Mutating a minibinder against a Paenibacillus solute-binding protein

The target, an extracellular solute-binding protein from Paenibacillus, or possibly one domain of it: MRGIRRGLVVLSLFMSMLVLNACGEEPADFTMFMMAQGAVPSEITTAIQDDLTEQYKDQFTIQVVSPPMYNIQRLLIEYAANKNSLIILPKDDIKAYSRNGGHIVLDSYFDQEQYAEGVMEGLVEPGDGKEKKDVLEEHLYALPVSKLPFMEKHGVTNPEFLIAIPANAPNVERSVEVLKMMTDKQ

The starting binder, 64 residues long: QSEEERRARLEYYLEAFEGLMKFGSLSIFEKDLEEAVKAYESGDLEKVEELANKLFDAFARKLR

This is the structural model for those sequences.
């Protein structure tokens, strides 16, 4: 890693300008990423984005991103990208990423007994891929979207979908605030 | 795809993989990433693409 930094840093300064132009989009302050086996209709994702934007327009910008189809390589990039404030995925993906250190613990913000579907094992201490095994603990790592009045308001009620806060979310306190709003009566 | 577009795409993948190394459980792939980076630094974009595809597969298996 250290040797890469010197060569890539110089090239990255010039390539960052090209990559930013090639990507074409300015990042929002708050991004919600949704991906499932079936496409989420754009009418729904647009309505969610418009609703969040109206509520928070004086505070921060909002983007909802939903690729048209499930793609495991895209999912890996999204977790690496350090941009997503909330992530909505099928239950099995949320569980897999929690076991690998992908999500923050929600126990101090939400009641496990109310949101039992989001209780799962998560990484607390990494192994070394040899003799030392990963150390896992059971915590609340996600909420079921089917128990969120905000998501029900927009017709997103599939019990297989969980919402989580990525461990590298740009502003965890803001992610928690928005997630709390989603649990409120709409 | 032009050579410049390919180079930018592959650099983006390597930066994403570096980000994934910060996940504790994925850091076991650090040496494989170093190999891909060396190929990138030498300009061997075919090798980079081959190694990047192998890394995607390895990450996908770990995350199951």
């Amino acid at each position: 890693m250290r040797g890469i930094r010197r060569g890539l840093v110089v090239l990255s300064l010039f390539m960052s300008m090209l990559v930013l132009n090639a990507c074409g989009e300015e990042p929002a302050d708050f991004t919600m990423f949704m991906m499932a086996q079936g496409a989420v209709p754009s009418e729904i994702t647009t309505a969610i984005q418009d609703d969040l934007t109206e509520q928070y327009k004086d505070q921060f910008t909002i983007q909802v991103v939903s690729p048209p189809m499930y793609n495991i390589q895209r999912l890996l990039i999204e977790y690496a990208a350090n941009k997503n404030s909330l992530i909505i995925l099928p239950k099995d993906d949320i569980k897999a990423y929690s076991r690998n250190g992908g999500h923050i613990v929600l126990d101090s913000y939400f009641d496990q007994e109310q949101y039992a579907e989001g209780v799962m094992e998560g990484l607390v201490e990494p192994g070394d891929g040899k003799e030392k095994k990963d150390v896992l603990e059971e915590h609340l790592y996600a909420l079921p979207v089917s128990k969120l009045p905000f998501m029900e308001k927009h017709g997103v009620t599939n019990p297989e979908f969980l919402i989580a806060i990525p461990a590298n979310a740009p502003n965890v306190e803001r992610s928690v605030e928005v997630l709390k709003m989603m649990t409120d009566k709409q | 795809q032009s050579e410049e577009e390919r180079r930018a795409r592959l650099e983006y993948y390597l930066e994403a993989f570096e980000g994934l190394m910060k996940f504790g459980s994925l850091s076991i792939f650090e040496k494989d990433l170093e190999e891909a980076v060396k190929a990138y630094e030498s300009g061997d974009l075919e090798k980079v693409e081959e190694l990047a595809n192998k890394l995607f597969d390895a990450f996908a298996r770990k995350l199951r």

The site was largely helical. The binder's first and third helices covered a hydrophobic patch around target Leu76, Ile77 and Ala80, while its first and second helices met the target's N-terminal helix. The loop after the binder's first helix ran past target Tyr97 and Asn100 to the loop carrying Asp128 and Gly129. All structures and binding effects here were computed, not measured, and could be mistaken.

1. The first mutant had glycine in place of Glu18 and methionine in place of Lys62. Glu18, in helix 1, had formed a salt bridge with target Arg5; Lys62, in helix 3, had paired with target Asp134 and hydrogen-bonded to Asn100. Predicted affinity was far lower than for the parent, the best design so far. No reliable pose emerged. Lost polar contacts or a helix loosened by glycine could have been responsible.

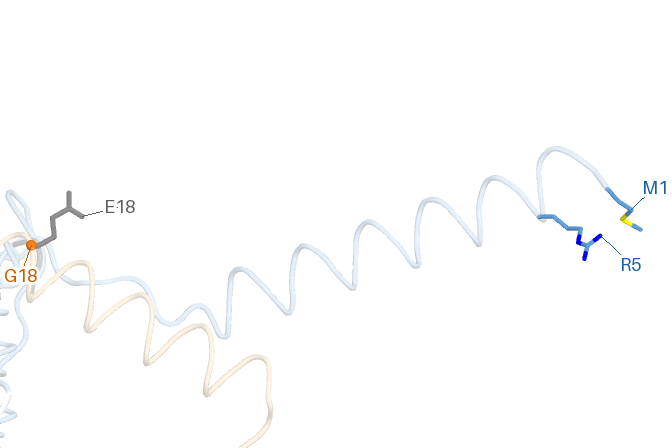
Glycine in place of Glu18 near target Met1 and Arg5, with the old side chain gray, the new residue orange and target residues blue. Throughout, dashed lines are the polar contacts of just the one model drawn; the text goes by what most predictions agree on, which may be fewer bonds.

2. Next came methionine in place of Ala8, a helix 1 residue that grazed target Met15. With this mutation, predicted binding stayed about level, and the parent was kept. The longer side chain found no lasting contact, suggesting a position at the rim of the interface.

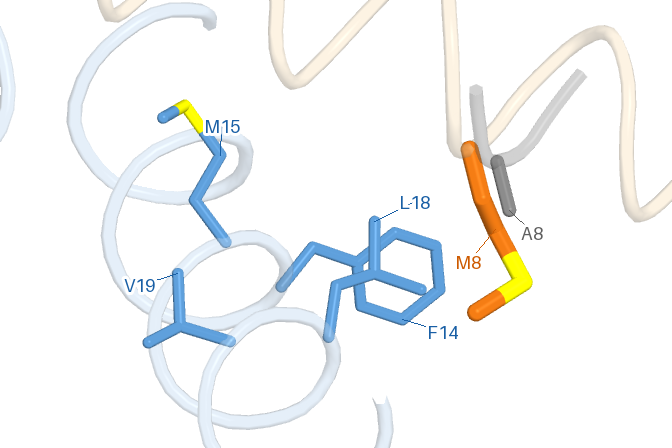
Methionine in place of Ala8, with target Phe14, Met15, Leu18 and Val19.

3. Threonine went in place of Glu41, which lightly touched target Ile4 from helix 2. All told, the mutant was predicted to bind much like the parent, and it was not retained. Thr41 made no stable contact, and there had probably been little to lose.

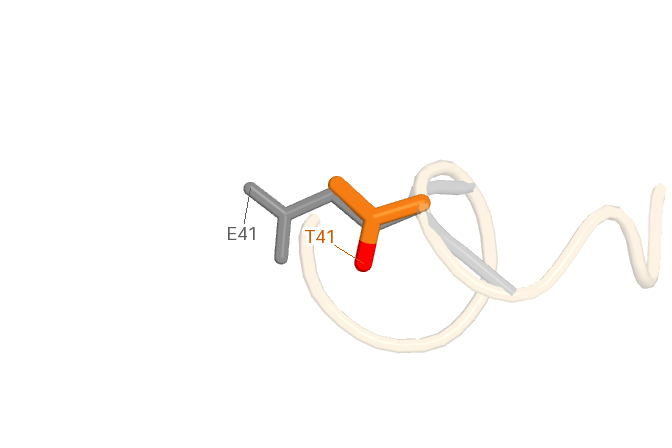
Threonine in place of Glu41, with the old binder laid onto the new pose and no target residue near enough to draw.

4. This mutant put serine in place of Ala8, beside target Met15, and asparagine in place of Glu18, the partner of target Arg5. On this prediction, the pair made no real difference to binding, so the parent stood. Neither new residue held on to the target. The salt bridge thus looked dispensable, pointing to Gly18 or Met62 as the trouble in the first mutant.

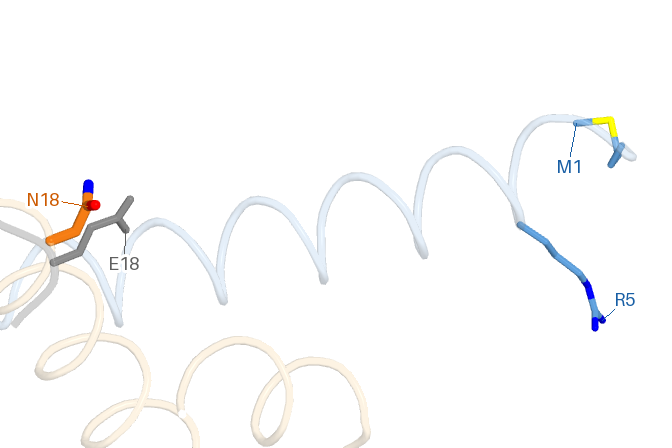
Asparagine in place of Glu18, with target Met1 and Arg5.

5. In the binder's loop, alanine went in place of Gly24, which brushed target Asn100, Leu123 and Pro126. The calculation placed this mutant far below the parent. It gave no dependable complex. With Ser25 next door, the loop may have needed a backbone conformation that glycine reaches more easily than alanine.

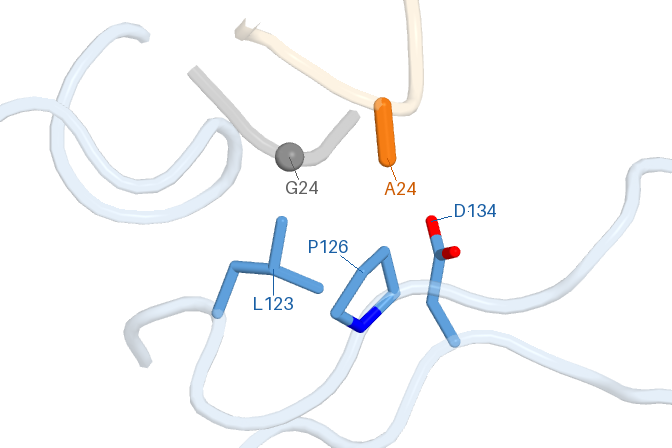
Alanine in place of Gly24, with target Leu123, Pro126 and Asp134.

6. Arginine was tried in place of Ala8, which only just reached target Met15. The modeled complex suggested essentially unchanged binding, and the parent remained. Arg8 did lie against Met15, but a flexible side chain at the rim can presumably make contact without contributing much.

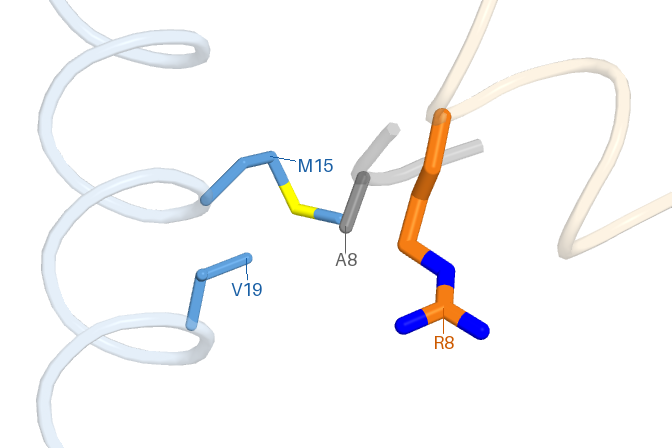
Arginine in place of Ala8, with target Met15 and Val19.

7. Glutamate went in place of Phe59, whose ring rested on target Leu76 from helix 3. The mutant's predicted affinity was much lower than the parent's. It could not be placed with confidence. A carboxylate is costly to strip of water, and a leucine surface probably offered nothing in return.

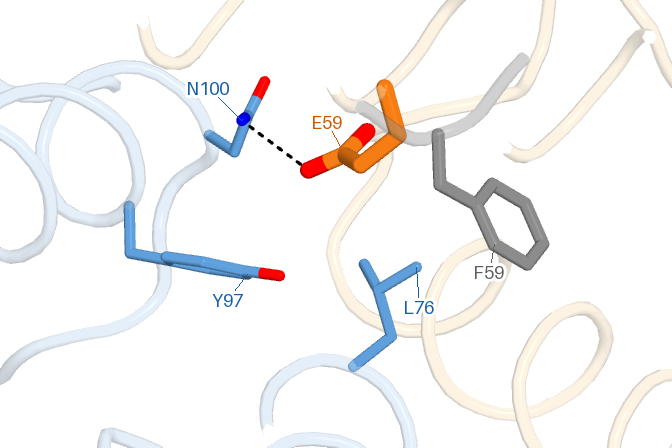
Glutamate in place of Phe59, with target Leu76, Tyr97 and Asn100.

8. The loop received methionine in place of Phe23, which lay against target Tyr79, Tyr97 and Gly102. With methionine there, predicted binding rose, and this mutant became the parent. The pose shifted, and Met23 kept target Tyr97 and Gly102 while exchanging Tyr79 for Asn100. A flexible hydrophobic chain may have followed this surface better than a rigid ring.

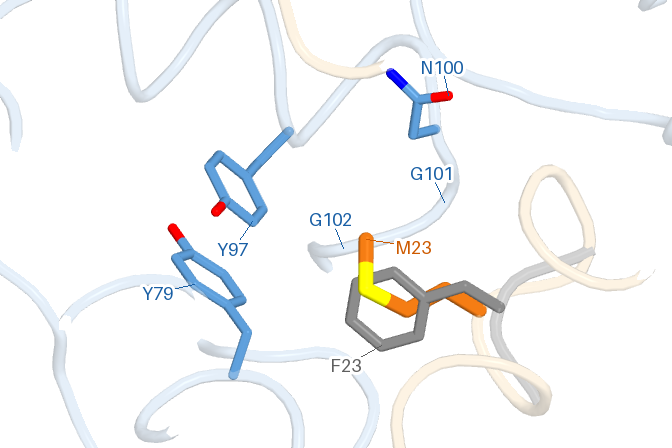
Methionine in place of Phe23, with target Tyr79, Tyr97, Asn100, Gly101 and Gly102.

9. Aspartate went in place of both Glu18 and Glu30. In the new parent Glu18 had no persistent contact, and Glu30, in helix 2, skimmed target Arg2. All told, the mutant was predicted to bind far more weakly. Yet both aspartates formed salt bridges with target Arg5, and binder Met23 picked up target Tyr79. The contacts did not explain the drop, though aspartate's poor helix propensity might have contributed.

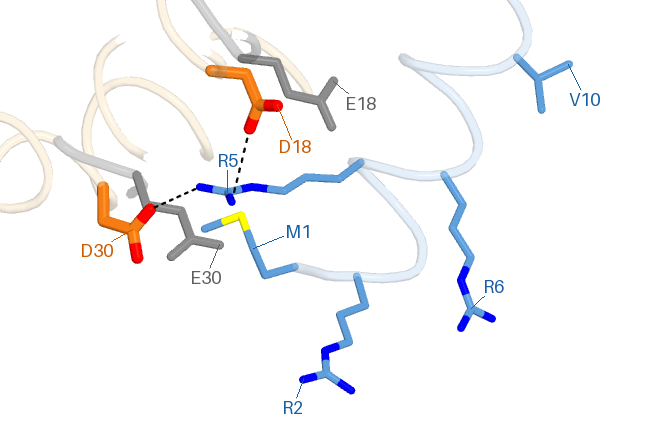
Aspartates in place of Glu18 and Glu30, with target Met1, Arg2, Arg5, Arg6 and Val10.

10. Valine was put in place of Gly24, now in glancing contact with target Leu123 and Pro126. On this prediction, binding would be much weaker than the parent's. As with alanine, no trustworthy pose was found. The loop as it stood may have been unable to adjust to a branched side chain.

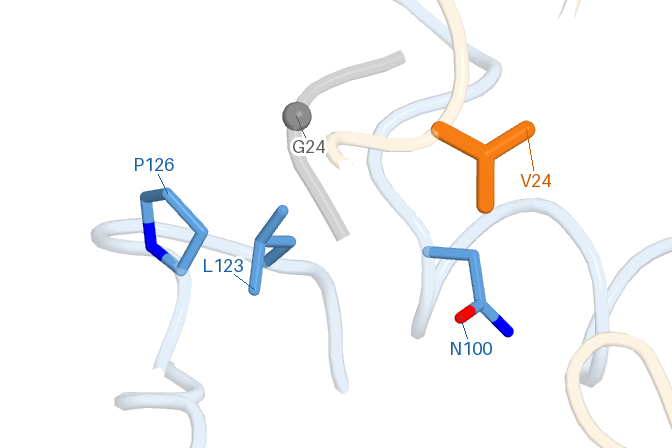
Valine in place of Gly24, laid onto the parent's pose, with target Asn100, Leu123 and Pro126.

11. Histidine went in place of Phe56, which covered target Gln73 and Leu76 from helix 3. The prediction put this mutant far beneath the parent. Its binding mode was uncertain. Histidine kept a ring, but a smaller and more polar one, again suggesting that the surface around target Leu76 needed hydrophobic cover.

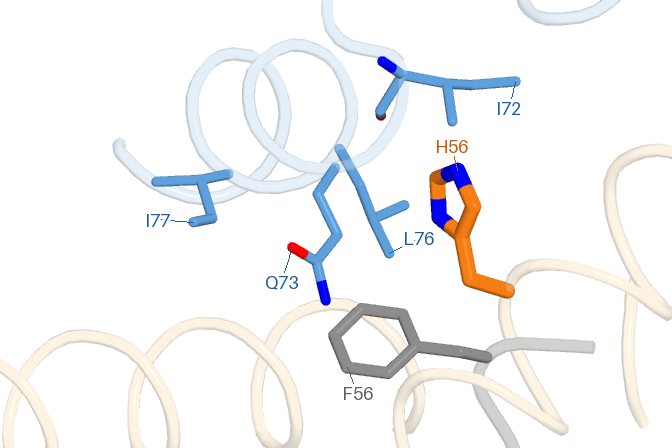
Histidine in place of Phe56, with target Ile72, Gln73, Leu76 and Ile77.

12. Two loop mutations came together: tyrosine in place of Met23, which contacted target Tyr97, Asn100 and Gly102, and methionine in place of Leu26, which grazed Asn100. The modeled complex suggested looser binding than the parent's. Tyr23 hydrogen-bonded to the backbone of target Tyr79 and lay against that residue, Gly101 and Gly102, while Met26 settled on target Asn100. Losing contact with target Tyr97 may have outweighed these gains, but neither mutation was tested alone.

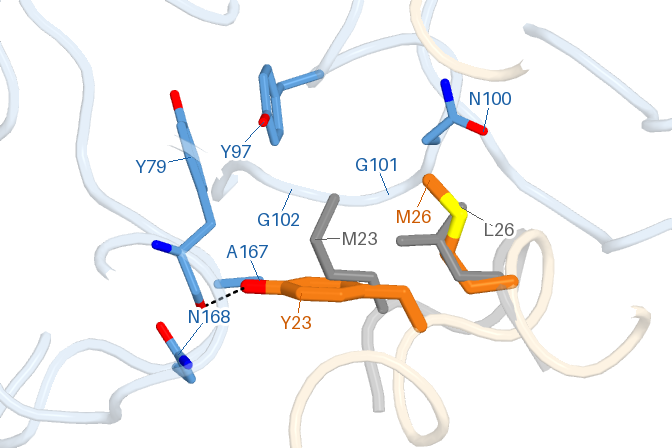
Tyrosine in place of Met23 and methionine in place of Leu26, with target Tyr79, Tyr97, Asn100, Gly101, Gly102, Ala167 and Asn168.

13. Further along the loop, valine went in place of Ile28, which leaned on target Asp128 and Gly129. Predicted affinity was lower than the parent's. Val28 scarcely reached either residue, although binder Glu15 gained packing against target Ser12. Isoleucine's extra carbon probably supplied the reach to that target loop.

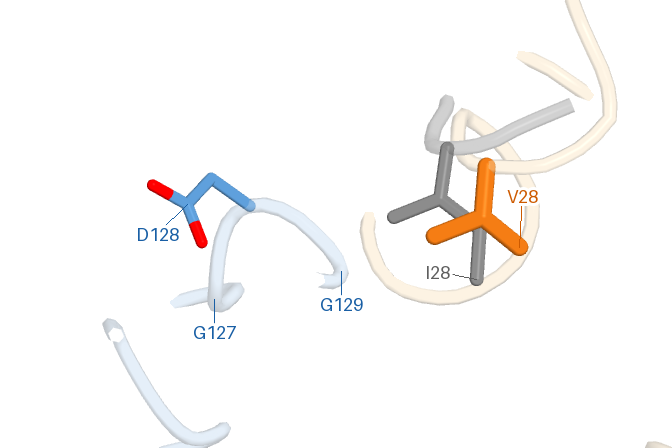
Valine in place of Ile28, with target Gly127, Asp128 and Gly129.

14. Helix 1 took phenylalanine in place of Leu14, which had no consistent contact with the target. With this mutation, predicted binding fell steeply. There was no reliable pose, and no lost contact at this position to explain it. The larger ring may have disturbed the binder's own packing.

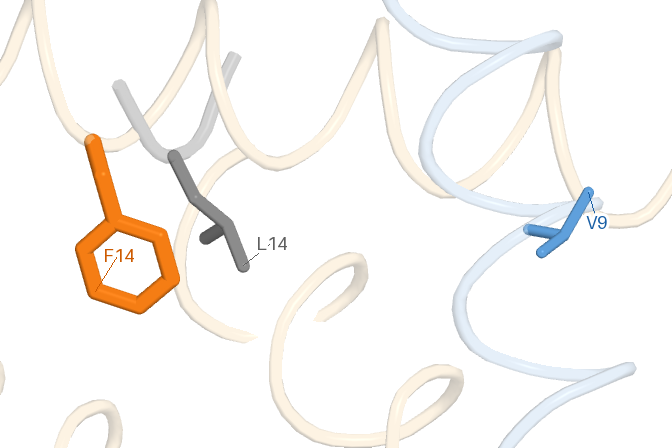
Phenylalanine in place of Leu14, with target Val9.

15. Proline went in place of Gly19, which just touched target Ala80 from late in helix 1. Overall, the mutant was expected to bind more weakly than the parent. Pro19 sat against Ala80, but the pose shifted and binder Ser25 lost its hydrogen bond to the backbone of target Asn100. Proline may have distorted the helix and displaced the following loop.

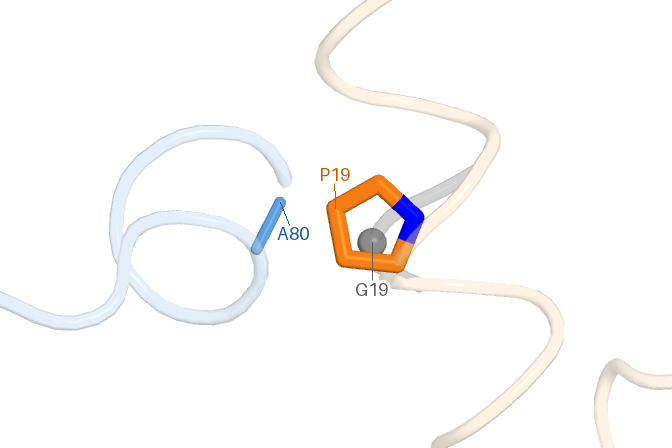
Proline in place of Gly19, with target Ala80.

16. This mutant had proline in place of Gly24 and glycine in place of Ser25. Gly24 had brushed target Leu123 and Pro126, while Ser25 had hydrogen-bonded to both backbone and side chain of target Asn100. On this prediction, binding would be far stronger, and both mutations were kept. In a shifted pose, Pro24 nestled against target Gly101 and Pro126, and Gly25 made a backbone-to-backbone hydrogen bond with Asn100. Binder Glu11, Glu18 and Met23 gained packing against target Leu11, Arg5 and Tyr79, respectively, while binder Tyr13 left target Ile77. Proline followed by glycine often favors a tight turn, which might explain why position 24 accepted proline after rejecting alanine and valine, but neither mutation could be credited alone.

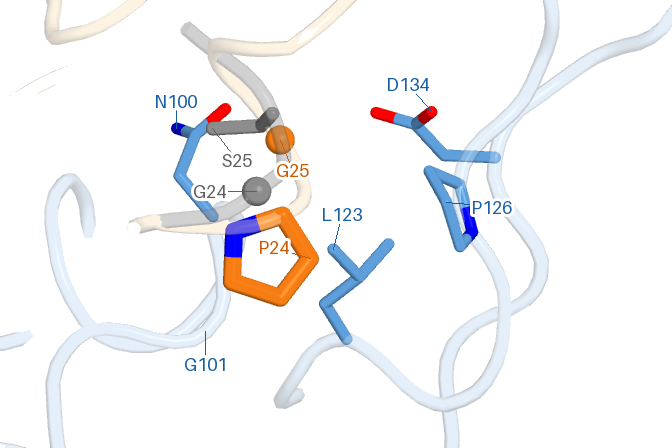
Proline in place of Gly24 and glycine in place of Ser25, with target Asn100, Gly101, Leu123, Pro126 and Asp134.

The best design carried Met23, Pro24 and Gly25. Its interface was modeled with confidence, and it was predicted to bind far better than the starting binder.

Its sequence: QSEEERRARLEYYLEAFEGLMKMPGLSIFEKDLEEAVKAYESGDLEKVEELANKLFDAFARKLR

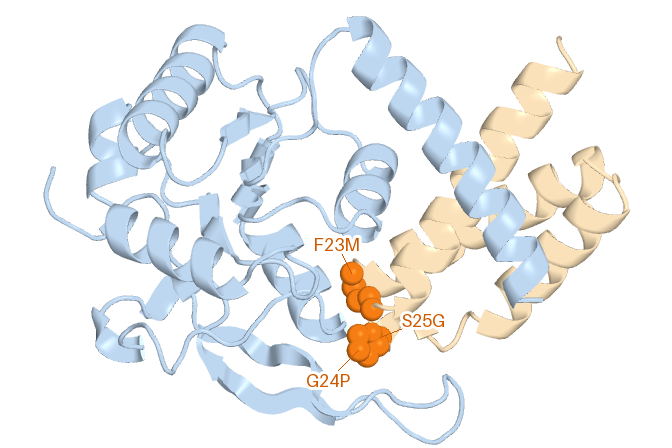
The final complex, with the target pale blue, the binder pale orange and side chains that differ from the start as orange spheres.

The predictions favored large hydrophobic side chains over target Leu76, supplied by binder Phe56 and Phe59. In the binder's loop they favored flexible methionine at 23 against target Tyr97, the Pro24 and Gly25 pair beside target Asn100 and Pro126, and isoleucine's reach at 28. Binder Leu20 and Leu63 also lined the interface but were never varied, and Lys62, which held target Asn100 and Asp134, was never changed alone. Binder positions 8 and 41 tolerated the substitutions tried, without gain.

The predictions argued against polar replacements at binder positions 56 and 59, alanine or valine at 24 beside Ser25, proline at 19 and phenylalanine at 14. Salt bridges to target Arg5 were a poor guide: hydrophobic cover and the shape of the loop appeared to matter more.